Designing a minibinder for a PRC-barrel protein

The binder covers a surface of strands, loops and helical turns on the PRC-barrel domain-containing protein of Luteipulveratus mongoliensis, where hydrophobic side chains lie among polar and acidic ones. The structures and binding effects described here are all computed, not measured.

Target sequence: MTTAAGTECDAVRVCNAVELNGRDLVGARVTGVVSSVYVDGSTGDRSLVHVWLMLDGKPVLFHTMSGVRILRSDIEKPYEMAELGGRVVVEESAGEPWDALVGRTITGVARLCPDLGEDGWLLRASGYQMAVMDLGDELVARLWPDASWGNLAVVELF

Starting binder, 64 residues long: MSLLREMFERILRIRREEREQNQPLKIFQEKGPTSRYYVEDPSGERYRIPKWLARAARAYAERR

The predicted pose of the binder on its target:
Amino acid sequence: MTTAAGTECDAVRVCNAVELNGRDLVGARVTGVVSSVYVDGSTGDRSLVHVWLMLDGKPVLFHTMSGVRILRSDIEKPYEMAELGGRVVVEESAGEPWDALVGRTITGVARLCPDLGEDGWLLRASGYQMAVMDLGDELVARLWPDASWGNLAVVELF
Amino acid sequence: MSLLREMFERILRIRREEREQNQPLKIFQEKGPTSRYYVEDPSGERYRIPKWLARAARAYAERR
Repeated sequence: MTTAAGTECDAVRVCNAVELNGRDLVGARVTGVVSSVYVDGSTGDRSLVHVWLMLDGKPVLFHTMSGVRILRSDIEKPYEMAELGGRVVVEESAGEPWDALVGRTITGVARLCPDLGEDGWLLRASGYQMAVMDLGDELVARLWPDASWGNLAVVELF
Repeated sequence: MSLLREMFERILRIRREEREQNQPLKIFQEKGPTSRYYVEDPSGERYRIPKWLARAARAYAERR
């Protein structure tokens, strides 16, 4: 067996936070973006861990666990990872395309379903569209549409 | 963040056990578009981890 059952069981432990349906985001204004990033202490390489959209001032977490999950969850605090030679830092930015959402209202949400791989979300925000997907259990976001995604079914949530 | 911390602690325990047995850190990548990564303990059990964590763990093991 190449996949331990514990990986799927571990998903439920994140749920000190309340998972949301993506539909629940519609109508909220993005008032900010926060990210947590792992920084390698020797190379300075950075890896995105989590992103929070501040929706009407309230943090909403985007997390990768068998697809992109959306949760009401507090912003995590910085944390030393000395045993791995790095640290998790917290920033009031996640880079593009996340940062351009600030000031926009979420007007629609769709699930993005690849032929192979994990589901994600399409966020529609006042003439701005951003896809967020789970690739290798990493959050990856790009402006929509983007041919690099390959075949994605778009399932609108009304 | 209990899940993230649990994954880190699991990797550290596995690395310690493998080092005590003079074995390398075992990280496997599932091929294909999913690009899933796993760490394997000395008993052969595999645990899913994010790609960024697999990279960090490999880099750490190589420096020691």

Each round makes its changes to the binder that is the running best.

1. Binder Tyr60, in the second helix, rests against target Glu83 and Leu84. Will the target be bound less tightly after Y60Q? No, it is predicted to be bound more tightly. Gln60 touches only Leu84, so the contacts do not readily explain the gain. Y60Q is carried forward.

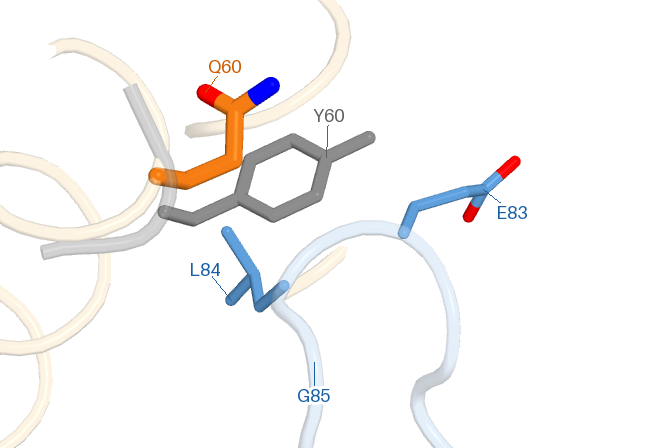
Y60Q beside target Glu83, Leu84 and Gly85, with the old side chain gray, the new one orange and target residues blue. Dashes in these pictures mark polar contacts in a single prediction; some don't hold up in repeat predictions, and the text doesn't count them.

2. Binder Arg36, in a loop, forms a salt bridge with target Glu118. Which better describes the R36T variant: a stronger binder than the running best, or a weaker one? A weaker one, by prediction. Thr36 makes no lasting contact, probably because a short, neutral side chain cannot replace the charge pair. New contacts elsewhere do not compensate, and Arg36 stays.

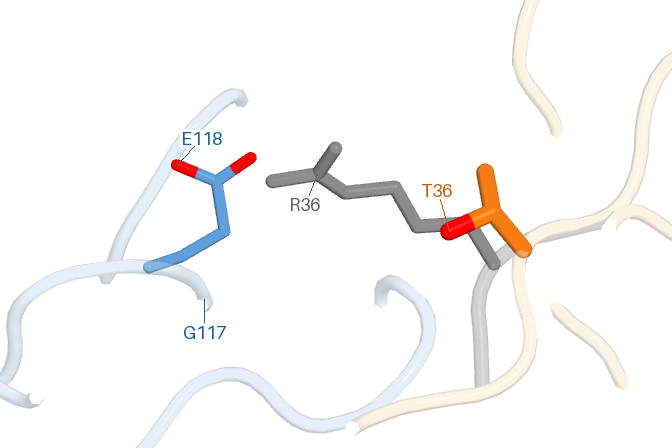
R36T near target Gly117 and Glu118.

3. Binder Arg15, in the first helix, has no consistent partner on the target. Should R15M be avoided? No, it boosts predicted binding. Met15 reaches target Leu84, while binder Gln60 gains a hydrogen bond to the backbone of target Glu83. A nonpolar side chain plausibly suits the leucine better than a charged one. R15M joins the running best.

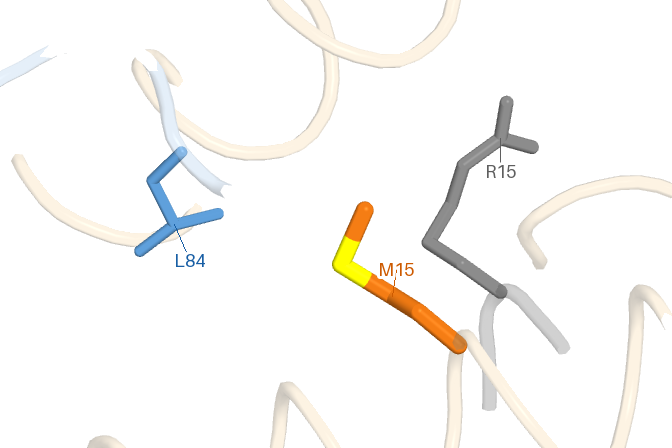
R15M with target Leu84.

4. Binder Phe8, in the first helix, nestles among target Tyr79, Met81, Leu84 and Val88, while binder Arg36 pairs with target Glu118. Will the target be held less tightly after F8L+R36H? Yes, a looser hold is predicted. Leu8 keeps only Tyr79 and Met81, and His36 offers Glu118 a hydrogen bond in place of the salt bridge. Either loss could be responsible, and both changes are dropped.

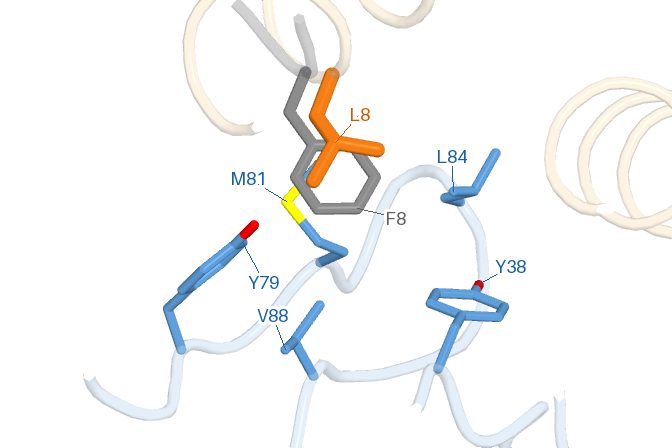
F8L among target Tyr38, Tyr79, Met81, Leu84 and Val88.

5. Binder Arg48, on a strand, forms salt bridges with target Glu118 and Asp137 and a hydrogen bond with target Ser66. Is the R48K variant a stronger or a weaker binder than the running best? It is computed to be weaker. Lys48 keeps the same partners, though binder Glu6 loses its salt bridge to target Arg13. The local contacts leave the drop unexplained; perhaps arginine's broad guanidinium group spans two acids better. Arg48 stays.

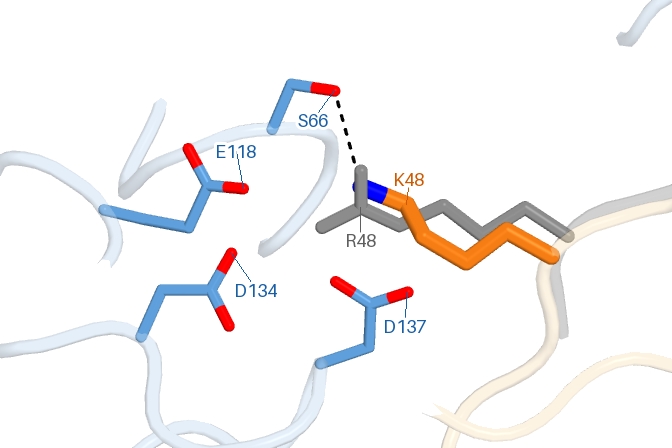
R48K with target Ser66, Glu118, Asp134 and Asp137.

6. Binder Phe8 occupies the hydrophobic patch around target Met81, and binder Arg63, in the second helix, engages target Asp40 and Ser42. Should F8Y+R63S be avoided? Not necessarily; the pair is predicted to be about neutral. The binder shifts, Tyr8 hydrogen-bonds to target Glu83 and the backbone of Ala82 and Glu83, and Ser63 lets go of the target. A gain at one site may offset a loss at the other. Neither change is kept.

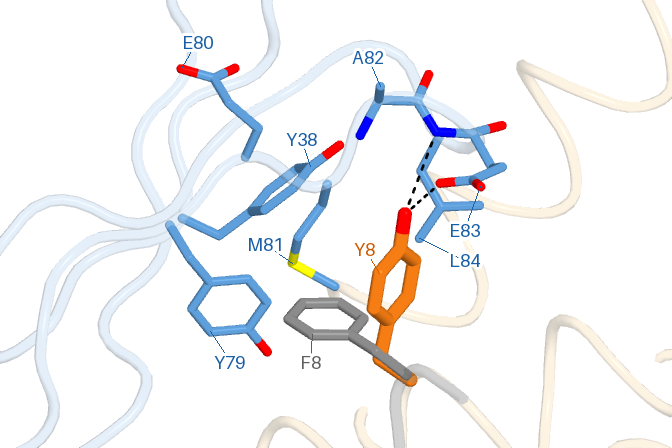
F8Y beside target Tyr79, Met81, Ala82, Glu83 and Leu84.

7. Binder Trp52, in the second helix, lies against target Tyr38, Ser47, Val49 and Glu138, and its backbone hydrogen-bonds to that glutamate. Will the target be bound less tightly after W52D? Yes, far less tightly in the prediction. The variant cannot be placed reliably on the target, so its contacts are unknown. A small acid would likely leave nonpolar surface uncovered and repel Glu138. Trp52 is retained.

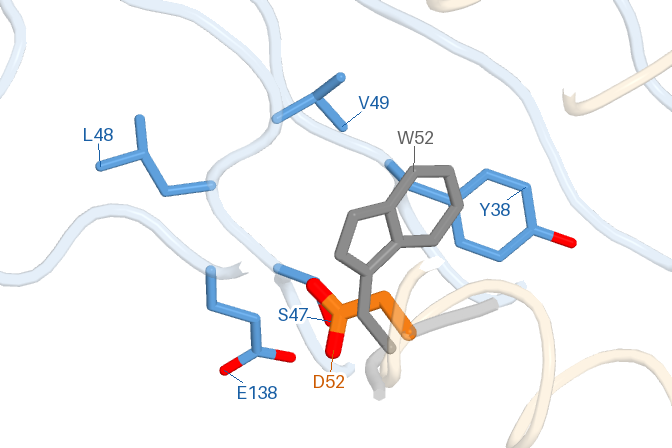
W52D laid onto the earlier design's pose, with target Tyr38, Ser47, Val49 and Glu138.

8. Binder Phe8 touches target Tyr79, Met81, Leu84 and Val88, and binder Ala56, in the second helix, meets target Tyr38. Does F8A+A56N make a stronger binder or a weaker one? A weaker one is predicted. Ala8 reaches only Met81, while Asn56 touches Tyr38 and Leu84. Losing the ring is a likely cause, although the two effects cannot be separated. The running best stands.

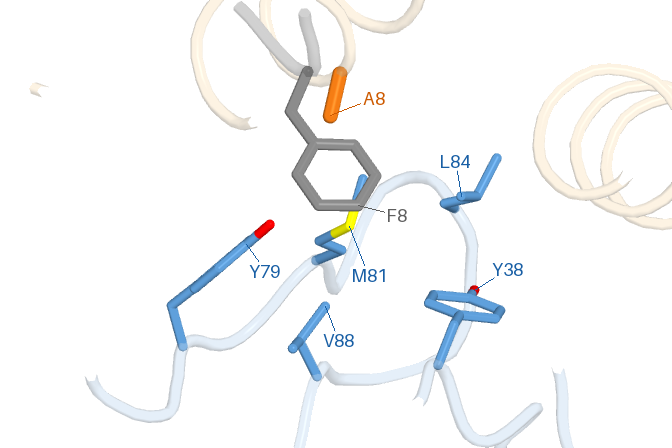
F8A with target Tyr38, Tyr79, Met81, Leu84 and Val88.

9. Binder Phe8 therefore still fills the patch around target Met81 and Leu84. Should F8K be avoided? Yes, predicted binding drops. Lys8 contacts only Met81, and new contacts from binder Thr34 and Trp52 do not make up the difference. This lone change suggests that the patch prefers a broad ring to a flexible, charged chain. It is discarded.

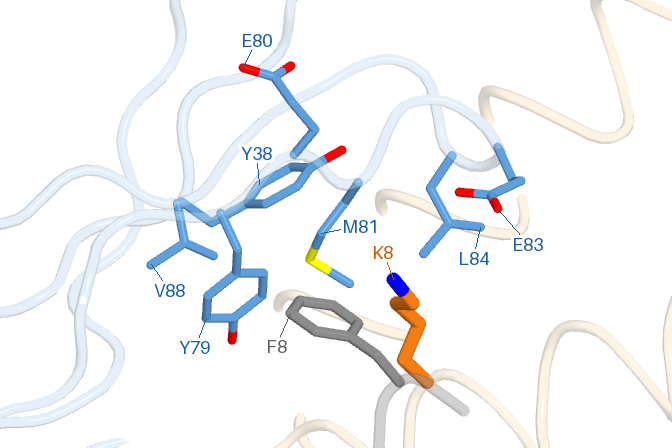
F8K facing target Tyr79, Met81, Glu83, Leu84 and Val88.

10. Binder Leu3, in the first helix, touches target His63. Binder Lys51, in the second, leans on target Glu138 and shares a backbone hydrogen bond with target Gly136. Will L3Q+K51V loosen the hold on the target? Yes, the modelled hold is looser. Gln3 hydrogen-bonds to His63 and Val51 keeps the lysine's contacts, but binder Arg55 loses its hydrogen bond to target Ser47. Removing a positive charge near Glu138 may matter, though either change could be at fault. Neither is kept.

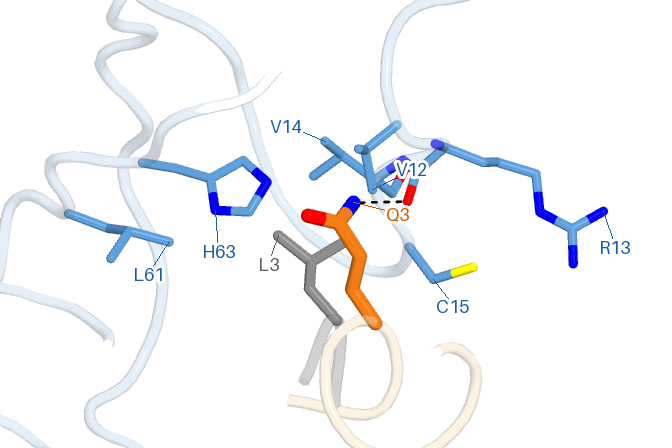
L3Q near target Arg13, Val14, Leu61 and His63.

11. In the binder's first helix, Arg5 touches target Tyr79, and Leu12 touches target Glu83 and Leu84. Which better describes R5M+L12V, stronger or weaker than the running best? Neither; it is expected to bind about equally well. Met5 still meets Tyr79, and Val12 keeps Glu83 but not Leu84. Neither the arginine's charge nor the leucine's reach seems essential, unless their effects cancel. The running best is unchanged.

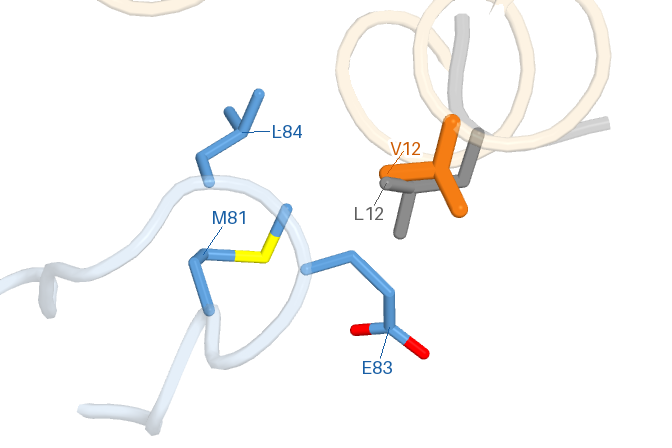
L12V beside target Met81, Glu83 and Leu84.

12. Binder Lys51 sits against target Glu138, its backbone bonded to that of target Gly136. Is K51E a change to avoid? Yes, computed binding falls. Glu51 puts a negative charge close to Glu138, and the backbone hydrogen bond disappears. Repulsion probably pushes this end of the helix away, so Lys51 remains.

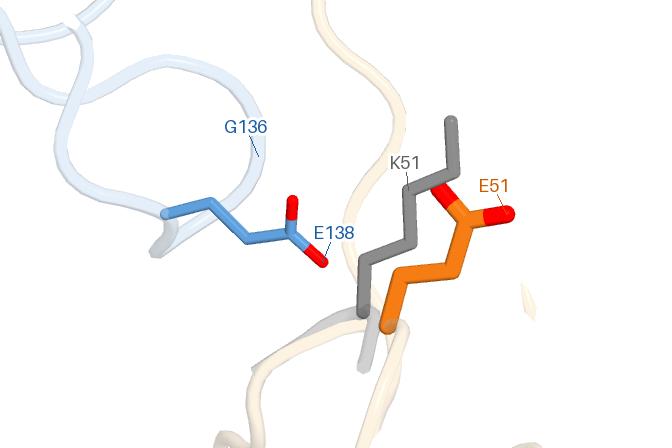
K51E with target Gly136 and Glu138.

13. Binder Leu12 contacts target Glu83 and Leu84, while binder Leu53, in the second helix, only grazes Leu84. Will the target be bound less tightly after L12A+L53M? No, tighter binding is predicted. Ala12 keeps Glu83, and Met53 still only brushes Leu84. Binder Met7 and Arg48 now reach target Met65, and binder Ile11 replaces Met15 against Leu84, though Arg48 loses its bond to target Ser66. The gain may come from this resettling, and neither change can take sole credit. Both are carried forward.

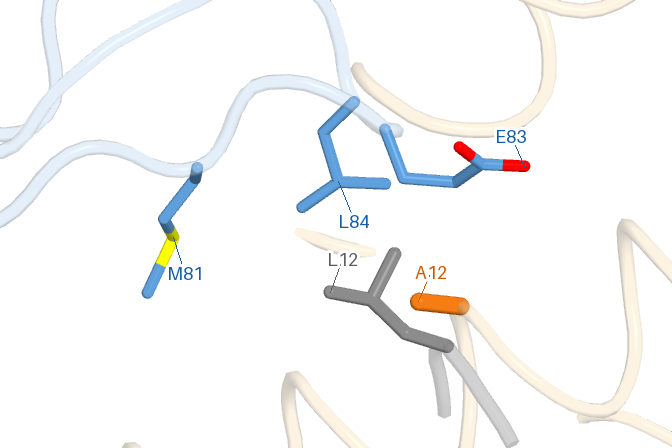
L12A near target Met81, Glu83 and Leu84.

14. Binder Trp52 now covers target Tyr38, Ser47, Val49, Met81 and Glu138. Is the W52F variant stronger or weaker than the running best? It is predicted to be weaker. Phe52 keeps all those partners and the backbone hydrogen bond, but binder Pro50 loses target Met65, and binder Arg63 loses target Asp40 and Ser42. The smaller ring may fill the site less fully and alter how the helix sits. Trp52 stays.

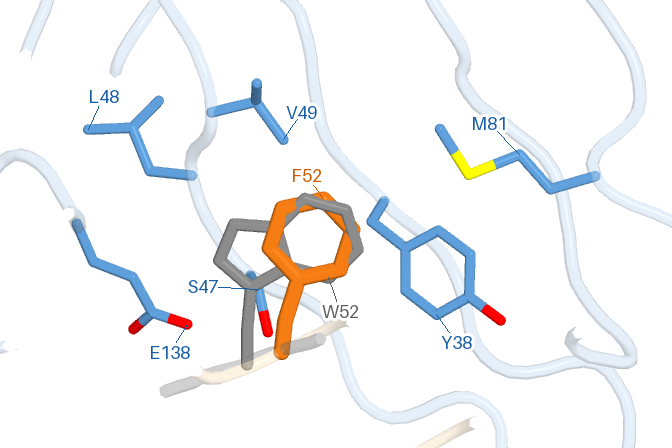
W52F among target Tyr38, Ser47, Val49, Met81 and Glu138.

15. In the binder's first helix, Leu4 touches target Val49 and His50, and Phe8 touches target Tyr79, Met81, Glu83 and Leu84. Should L4I+F8Y be avoided? No, it improves predicted binding. Ile4 adds target His63. Tyr8 gives up Tyr79 but hydrogen-bonds to the backbone of target Ala82 and Glu83, and binder Arg16 and Ala56 gain contacts with Glu83 and Leu84, respectively. Tyrosine plausibly adds a polar anchor while preserving the ring, here with binder Arg63 intact, unlike in round 6. Ile4 may also contribute, and both changes are kept.

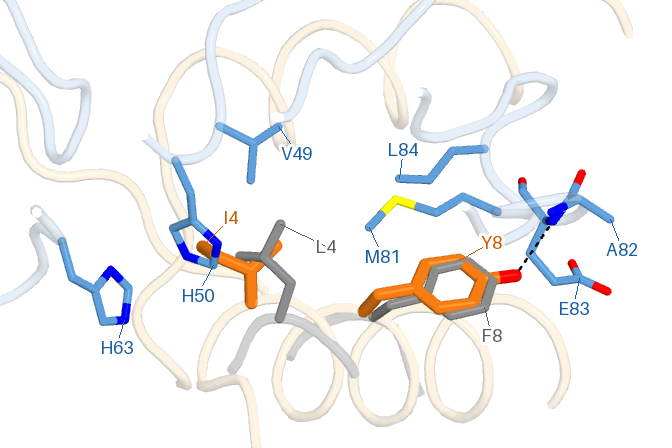
L4I+F8Y with target Val49, His50, His63 and Met81 through Leu84.

16. Binder Tyr8 bonds to the backbone of target Ala82 and Glu83, and binder Trp52 fills the site around target Tyr38 and Val49. Will the target be held less tightly after Y8F+W52F? Yes, less tightly by prediction. Phe8 lacks those hydrogen bonds, and the Phe52 side chain no longer touches target Met81 or Glu138. W52F was already unfavorable alone, so this round cannot establish what the hydroxyl is worth. Both changes are dropped.

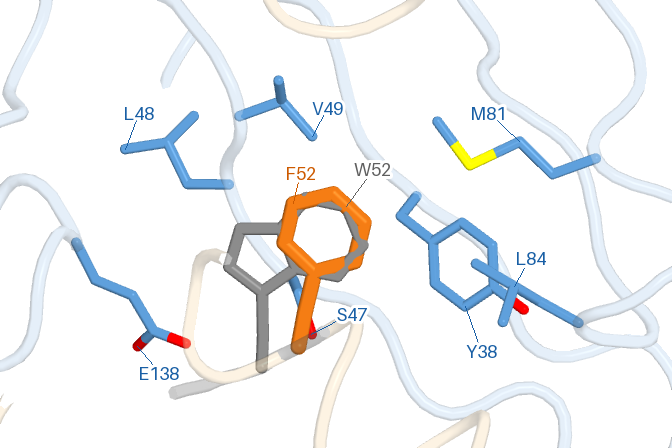
W52F beside target Tyr38, Ser47, Val49, Met81, Leu84 and Glu138.

The overall best design comes from round 15. It carries L4I+F8Y+L12A+R15M+L53M+Y60Q and is predicted to bind far better than the start, with a confidently modelled interface.

Final sequence: MSLIREMYERIARIMREEREQNQPLKIFQEKGPTSRYYVEDPSGERYRIPKWMARAARAQAERR

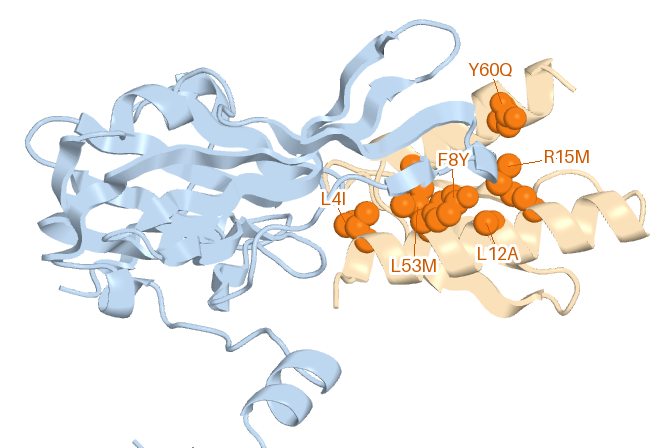
The whole final complex, with the target pale blue, the binder pale orange and side chains that differ from the start as orange spheres.

The predictions favor a binder built around two aromatic anchors. Position 52 does best with tryptophan over target Tyr38, Ser47 and Val49, where even phenylalanine falls short. Position 8 favors a ring against target Met81 and Leu84, and tyrosine there can also bond to the nearby backbone. Around these anchors, the predictions favor binder Met15 and Gln60, Ala12 together with Met53, and Ile4 together with Tyr8.

They also favor positive charge facing target Glu118, Asp137 and Glu138, supplied by binder Arg36, Arg48 and Lys51. The changes to avoid are acids at binder positions 51 and 52, nonaromatic side chains at position 8, and replacements for those two arginines, even by lysine at position 48.